The surface covered by this binder was a stretch of strands and loops on a NUDIX hydrolase from Paenibacillaceae. Against it lay a helical minibinder of 67 residues. Every structure and binding outcome described here came from computational prediction, not from measurement.

The target sequence: MKYRDINNQKYHVLARGVILSDGNLLVAHCKGMDNTFLPGGHVEFKEGMRTTLSREIKEEFGQESIVGEYIGCVEADFELPTTYHQELNHLFRVELPHIDHSINPESQENHLEFYWIRMNDMEQHNLQPYPVREVIQRYFNKEEGPFWESTFEDR

The starting binder: MTALEELHEAAEALDEFFADAGGHPSEEMHNLLLKAQTIVDNPDEISDEYKREVARAQLDWIREEKA

The two are predicted to dock like this:
């Protein structure tokens, strides 16, 4: 069947942390996936995005964090065999006062690993959704934000 | 719960797991979801035993990844 039920669609709002140290970016990878992504997670009802992000970071690798300036939003979509997904990723600068960027953080969740990549290697590590790569680069280059990018237009 | 309902629930659980991790499962993981959706779309061609086998495989994958 080529037609999918319109009710098999989900919309997500996520807070994501941009964690930079000496030209390195901290990324997450989940077992069974071909991509990396930014640390963070779903915004919960009655919880602001900054609080969501600090809570998710503590859950994921056990560290206190300082959620800083808003960088921008990346709109993305993807289709899995069962469900069409669309999402808004709200990106914030995050500082980890006790992180040693020469050492990868230890994951608190068995399905996740966290590691530093060079900023120039975001595409090589398949950082998704892909428009975050340009947003992070423009932010790192100190262009004036906030930024907006989307998967809905060919880039 | 029918075998078809069990399969659909397992596939949705796996789908949500993949969506949380950036939405780009490996080819093997993508094919687990595709198998389930194909069965849901054409349920009369597949035995209840096989439907439950597919559902179990998806739930077992989630369980192993969280362990």
């Amino acid at each position: 069947m080529k037609y999918r039920d319109i009710n098999n669609q989900k919309y997500h709002v996520l807070a994501r942390g941009v964690i930079l140290s000496d030209g390195n970016l901290l990324v997450a990878h989940c077992k069974g996936m071909d991509n990396t992504f930014l640390p963070g997670g779903h915004v919960e009802f009655k919880e602001g995005m900054r609080t969501t992000l600090s809570r998710e970071i503590k859950e994921e690798f056990g560290q206190e964090s300082i959620v800083g300036e808003y960088i921008g939003c990346v709109e993305a979509d993807f289709e899995l065999p069962t469900t069409y997904h669309q999402e808004l990723n709200h990106l914030f600068r995050v500082e980890l006062p006790h992180i040693d960027h020469s050492i990868n953080p230890e994951s608190q969740e068995n399905h996740l690993e966290f590691y530093w990549i060079r900023m120039n290697d975001m595409e090589q590590h398949n950082l998704q959704p892909y428009p975050v790569r340009e947003v992070i680069q423009r932010y790192f280059n100190k262009e004036e934000g906030p930024f907006w990018e989307s998967t809905f237009e060919d880039r | 719960m029918t075998a078809l309902e069990e399969l659909h629930e397992a596939a949705e659980a796996l789908d949500e797991f993949f969506a949380d991790a950036g939405g780009h499962p490996s080819e093997e993981m993508h094919n687990l979801l595709l198998k389930a959706q194909t069965i849901v779309d054409n349920p009369d061609e597949i035995s209840d035993e096989y439907k439950r086998e597919v559902a179990r495989a998806q739930l077992d994958w989630i369980r192993e990844e969280k362990a």

On one side, the target offered a run of residues from F78 to H85, turning at P81 and T82, with K10 on a nearby strand. On the other, it presented the segment from C30 to F37 and a loop carrying N110 and H111. The binder's first helix reached both sides. The following loop ran along target G32 to N35, the second helix covered target P81, and the binder's tail met target N110 and H111.

Each round tested a replacement in the binder against the reference, meaning the best design up to that point.

## Round 1: S26→N

With S26→N, predicted binding was essentially unchanged. Serine, in the loop after the first helix, had bonded to target G32 through both its backbone and its side chain. Asparagine kept the backbone hydrogen bond and exchanged the other for packing, which suggested that the backbone link mattered more. The starting design remained the reference.

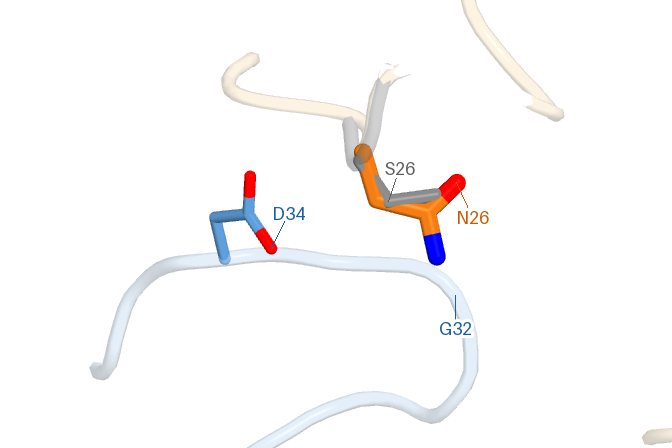
S26→N beside target G32 and D34, with the old side chain in gray, the new one in orange and target residues in blue. The close-ups each come from a single predicted structure, whose polar contacts are dashed; the text counts only contacts that most of the models share.

## Round 2: E12→D

Shortening an acid in the first helix, E12→D, left predicted affinity about where it was. Glutamate had only grazed target N8, and aspartate only grazed target K10. Binder D15 gained a salt bridge to that lysine but lost its hydrogen bond to target T82, so gains and losses may have balanced. The replacement was not kept.

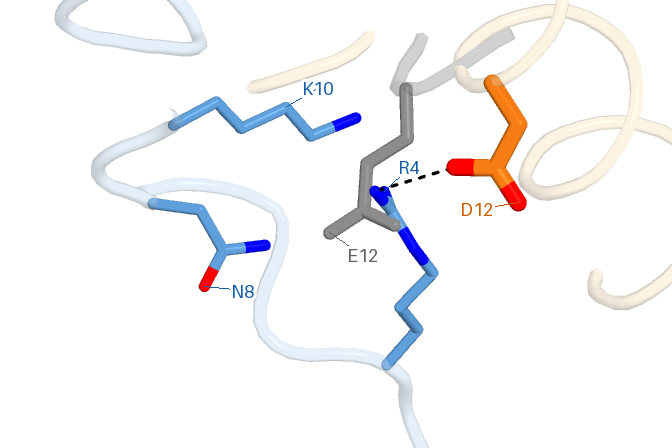
E12→D with target R4, N8 and K10.

## Round 3: E12→P

E12→P also left predicted binding about the same, and was set aside. Proline made no lasting contact with the target, while packing was reshuffled farther along the helix. Proline often disturbs a helix because it lacks a backbone amide hydrogen, but no net cost appeared here.

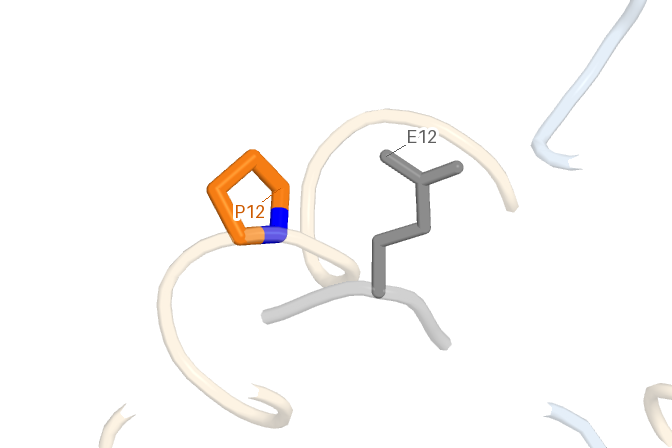
E12→P, with the old binder laid onto the new pose and no target residue near enough to draw.

## Round 4: D15→Q

Predicted affinity decreased with D15→Q. From the first helix, aspartate had hydrogen-bonded to target T82, T83 and H85. The glutamine variant could not be placed reliably, so its contacts were unknown. A longer, neutral side chain plausibly fitted that close cluster of polar groups less well.

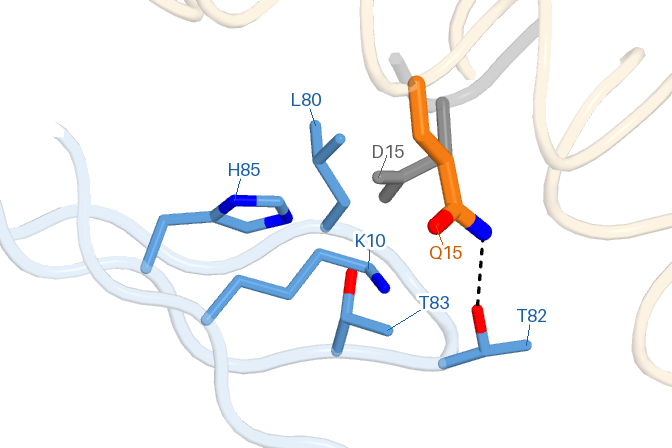
D15→Q among target K10, L80, T82, T83 and H85.

## Round 5: L33→H

The L33→H variant was predicted to bind more weakly. Leucine in the second helix had rested against target L80 and P81, both nonpolar. A polar ring was probably a poor match for that patch, although no trustworthy arrangement of the complex emerged to confirm it.

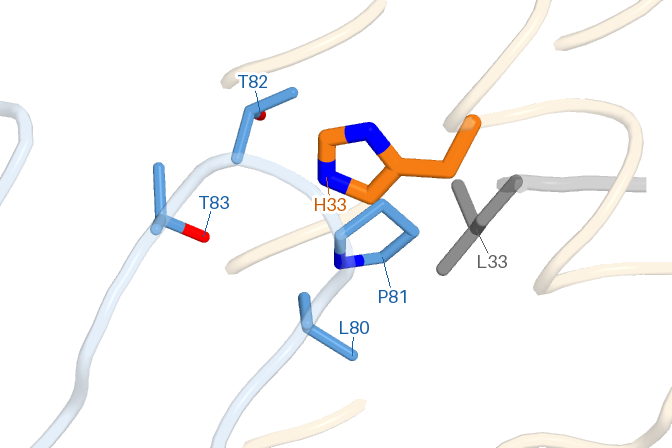
L33→H near target L80, P81, T82 and T83.

## Round 6: E16→N

E16→N, in the first helix, reduced predicted binding. Glutamate had formed a salt bridge with target K10, and asparagine had neither its charge nor its reach. Losing that pairing was the likely cause, though the variant's position on the target was uncertain.

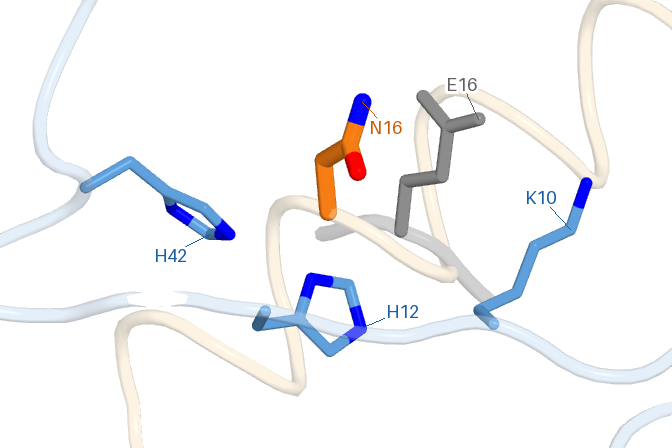
E16→N with target K10, H12 and H42.

## Round 7: A21→H

With A21→H, predicted affinity increased greatly. At the end of the first helix, alanine had touched target C30, M33 and F37. Histidine gave up M33, kept the other two and the backbone bond to target N35, and reached target H111 with both packing and a hydrogen bond. A ring with polar nitrogens seemed well suited to this partly aromatic, partly polar site.

Other contacts shifted too. Binder E12 settled against target T82, binder D15 redirected its bonds with target T82 and T83 to their backbone, and binder D20 lost its hydrogen bond to target H42. This variant became the reference.

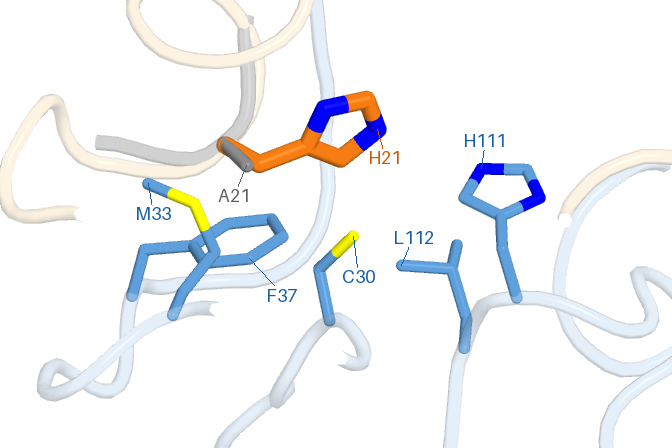
A21→H among target C30, M33, F37, H111 and L112.

## Round 8: L34→V

Against the new reference, L34→V gave lower predicted affinity. Both side chains touched target P81 from the second helix, so the local contact did not explain the result. The shorter, branched valine may have altered how the binder sat, since binder E12, D15 and Q37 each lost an interaction with target T82.

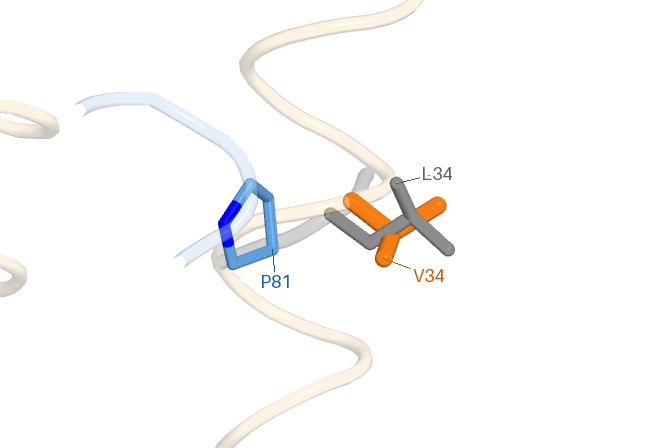
L34→V beside target P81.

## Round 9: E12→N

Predicted binding was sharply reduced by E12→N. In this reference, glutamate hydrogen-bonded to target N8 and leaned on target T82. Asparagine bonded to target K10 instead, and binder D15 and Q37 lost hydrogen bonds to target T82.

Why had aspartate and proline been tolerated? They were tested when position 12 hardly met the target. It may have mattered more once binder H21 was present, though no single replacement was tried in both settings.

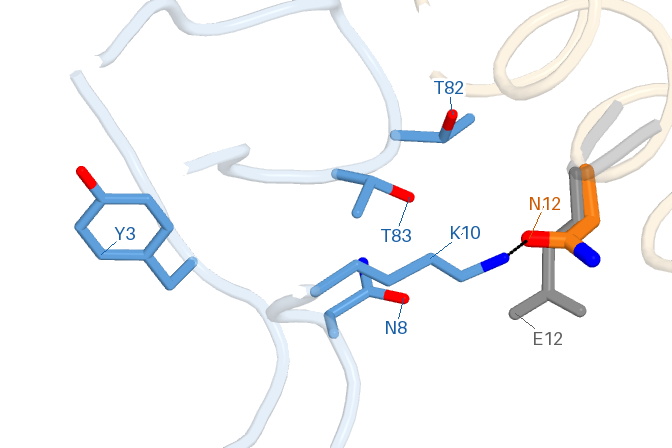
E12→N with target Y3, N8, K10, T82 and T83.

## Round 10: Q37→E

Q37→E lowered predicted affinity. Glutamine in the second helix had lain against target P81 and T82 and hydrogen-bonded to the threonine. Glutamate retained only the proline contact, and distant binder E65 lost its hold on target K31 and H111. The site appeared to prefer a neutral amide, which can donate a hydrogen bond, to a similarly sized acid.

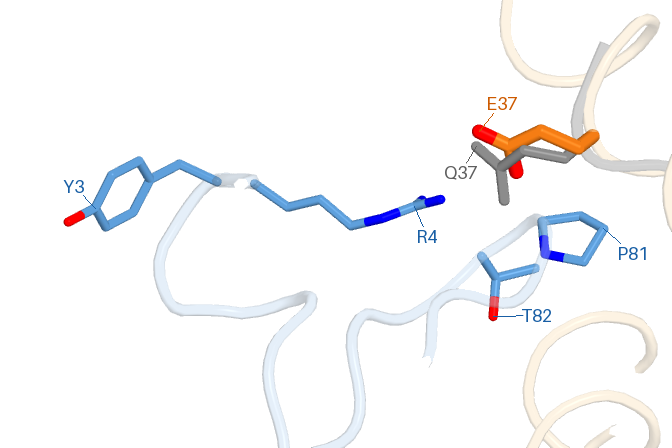
Q37→E near target Y3, R4, P81 and T82.

## Round 11: D15→T

The binder carrying D15→T was predicted to bind far more weakly. Aspartate had been bonding to target H85 and the backbone of target T82 and T83. Threonine yielded no dependable model of the complex. Taken with the glutamine result, this suggested that polarity alone could not stand in for a short carboxylate.

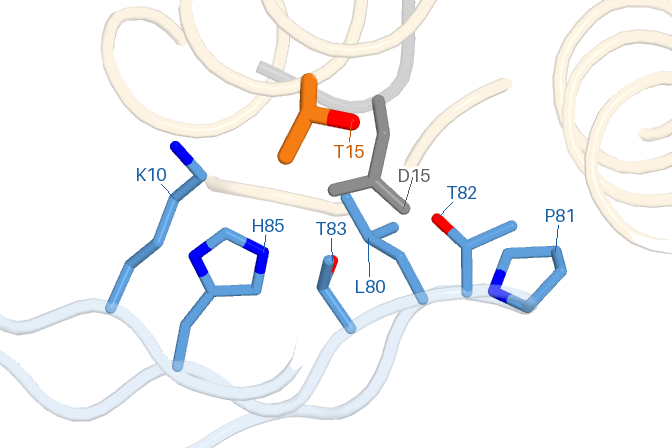
D15→T among target K10, L80, P81, T82, T83 and H85.

## Round 12: E16→R

Reversing a charge with E16→R caused a large decrease in predicted affinity. The salt bridge to target K10 disappeared, and arginine instead lay against target H42 and paired with target E44. Binder D15 took up target K10 while losing contacts with target L80 and T82. As with asparagine, the result pointed to a need for an acid facing the lysine.

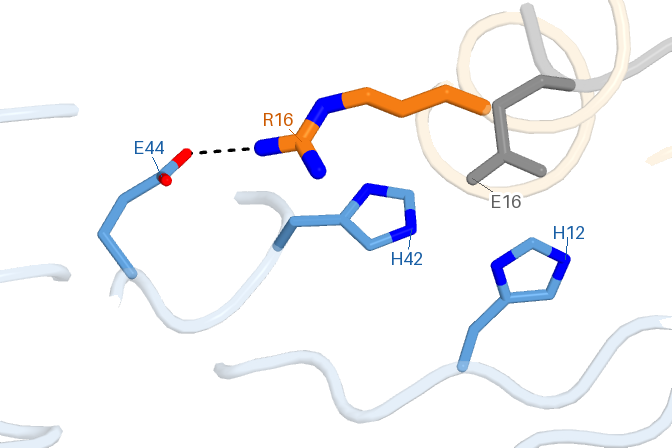
E16→R with target H12, H42 and E44, the old binder laid onto the new pose.

## Round 13: D20→R

Predicted affinity was much lower with D20→R. Aspartate in the first helix had merely brushed target R16, F37 and H42. Arginine formed salt bridges with target E56, E60 and E109, plus a backbone hydrogen bond to target R16.

Those attractive-looking contacts did not account for the outcome. Elsewhere, however, binder D15 lost its bonds to the backbone of target T82 and T83, and binder E12 left target T82. Reaching the acids may have pulled the helix out of position.

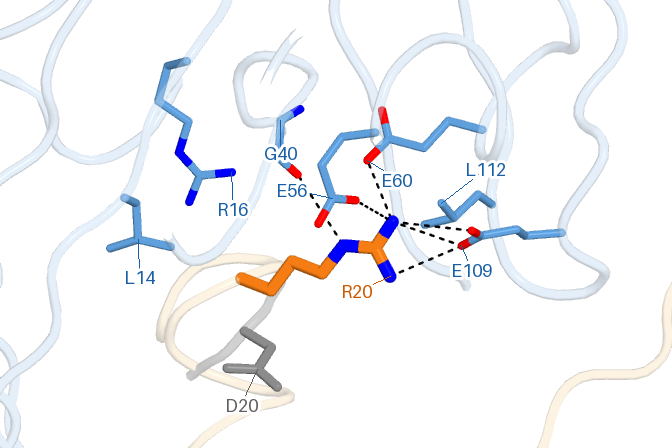
D20→R with target R16, E56, E60 and E109 among the surrounding residues.

## Round 14: H8→V

H8→V reduced predicted binding. Histidine, early in the first helix, had no persistent target partner, whereas valine made a backbone hydrogen bond to target R4. Once again, binder E12 lost its packing on target T82, and binder D15 its bond to that residue's backbone. Valine's modest tendency to form helices may have contributed.

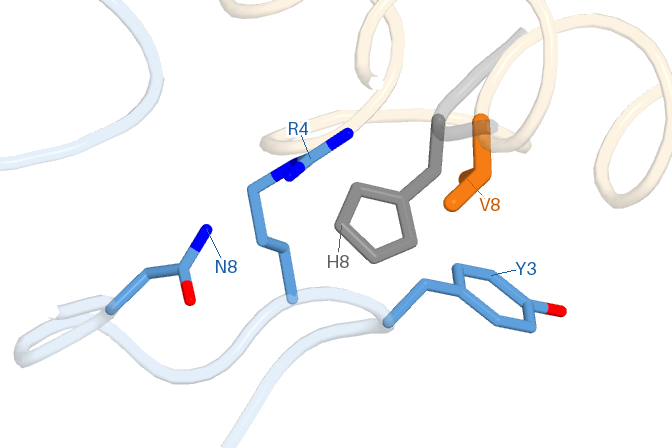
H8→V near target Y3, R4 and N8.

## Round 15: E65→A

E65→A improved predicted binding. Glutamate in the third helix had rested against target K31. Alanine made a backbone hydrogen bond to that lysine instead and preserved the backbone pairing with target H111. The small, helix-friendly side chain perhaps let the main chain sit more favorably. This variant, which also carried H21, became the reference.

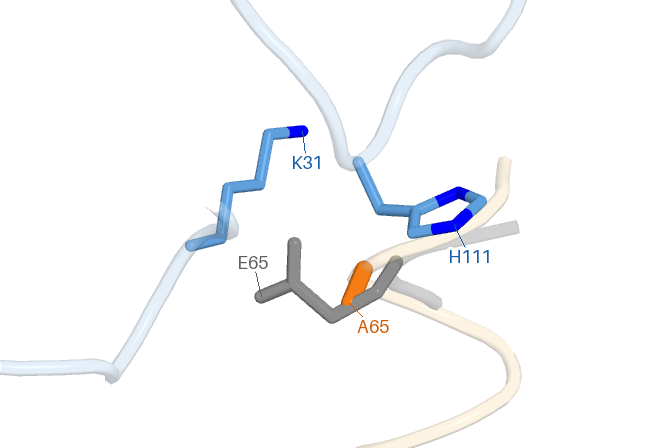
E65→A beside target K31 and H111.

## Round 16: G22→S

With G22→S, predicted affinity decreased steeply. Glycine, in the loop after the first helix, had only skimmed target N35, F37 and Q128. Serine pressed against target Q128 and bonded to its backbone, but binder D15 lost contacts with target L80 and T82. The turn probably depended on glycine's small size or backbone freedom, and the reference stayed as it was.

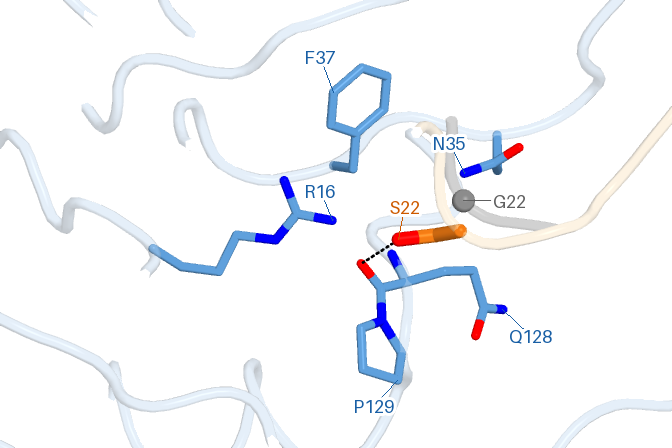
G22→S among target R16, N35, F37, Q128 and P129.

## The resulting design

The best design in the series was A21→H/E65→A, predicted to bind far more tightly than the starting binder.

Its sequence: MTALEELHEAAEALDEFFADHGGHPSEEMHNLLLKAQTIVDNPDEISDEYKREVARAQLDWIREAKA

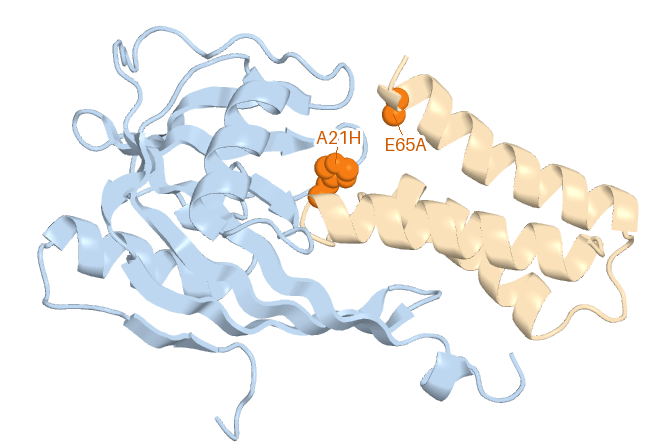
The whole final complex, with the target in pale blue, the binder in pale orange and the side chains of A21→H/E65→A as orange spheres.

So what did this target want? Along the binder's first helix, the predictions favored a short acid at position 15 for target T82, T83 and H85, a glutamate at 16 for target K10, and a histidine at 21 for target C30, F37 and H111. With that histidine present, they also favored keeping glutamate at 12. Binder F17, F18 and A19 supplied nonpolar packing, though they were never varied.

In the second helix, the predictions favored leucines at 33 and 34 over target P81, and a neutral amide at 37 beside target T82. The binder's loop and tail attached largely through backbone hydrogen bonds, with glycine preferred at 22, alanine at 65, and either serine or asparagine accepted at 26.

The predictions argued against neutralizing binder position 15 or 16, placing arginine at 16 or 20, or putting valine at 8 or 34. They also warned against judging a replacement by its own new contacts. Several variants gained a salt bridge or hydrogen bond and still had lower predicted affinity, and what they often lost was the bond from binder D15 to the backbone of target T82.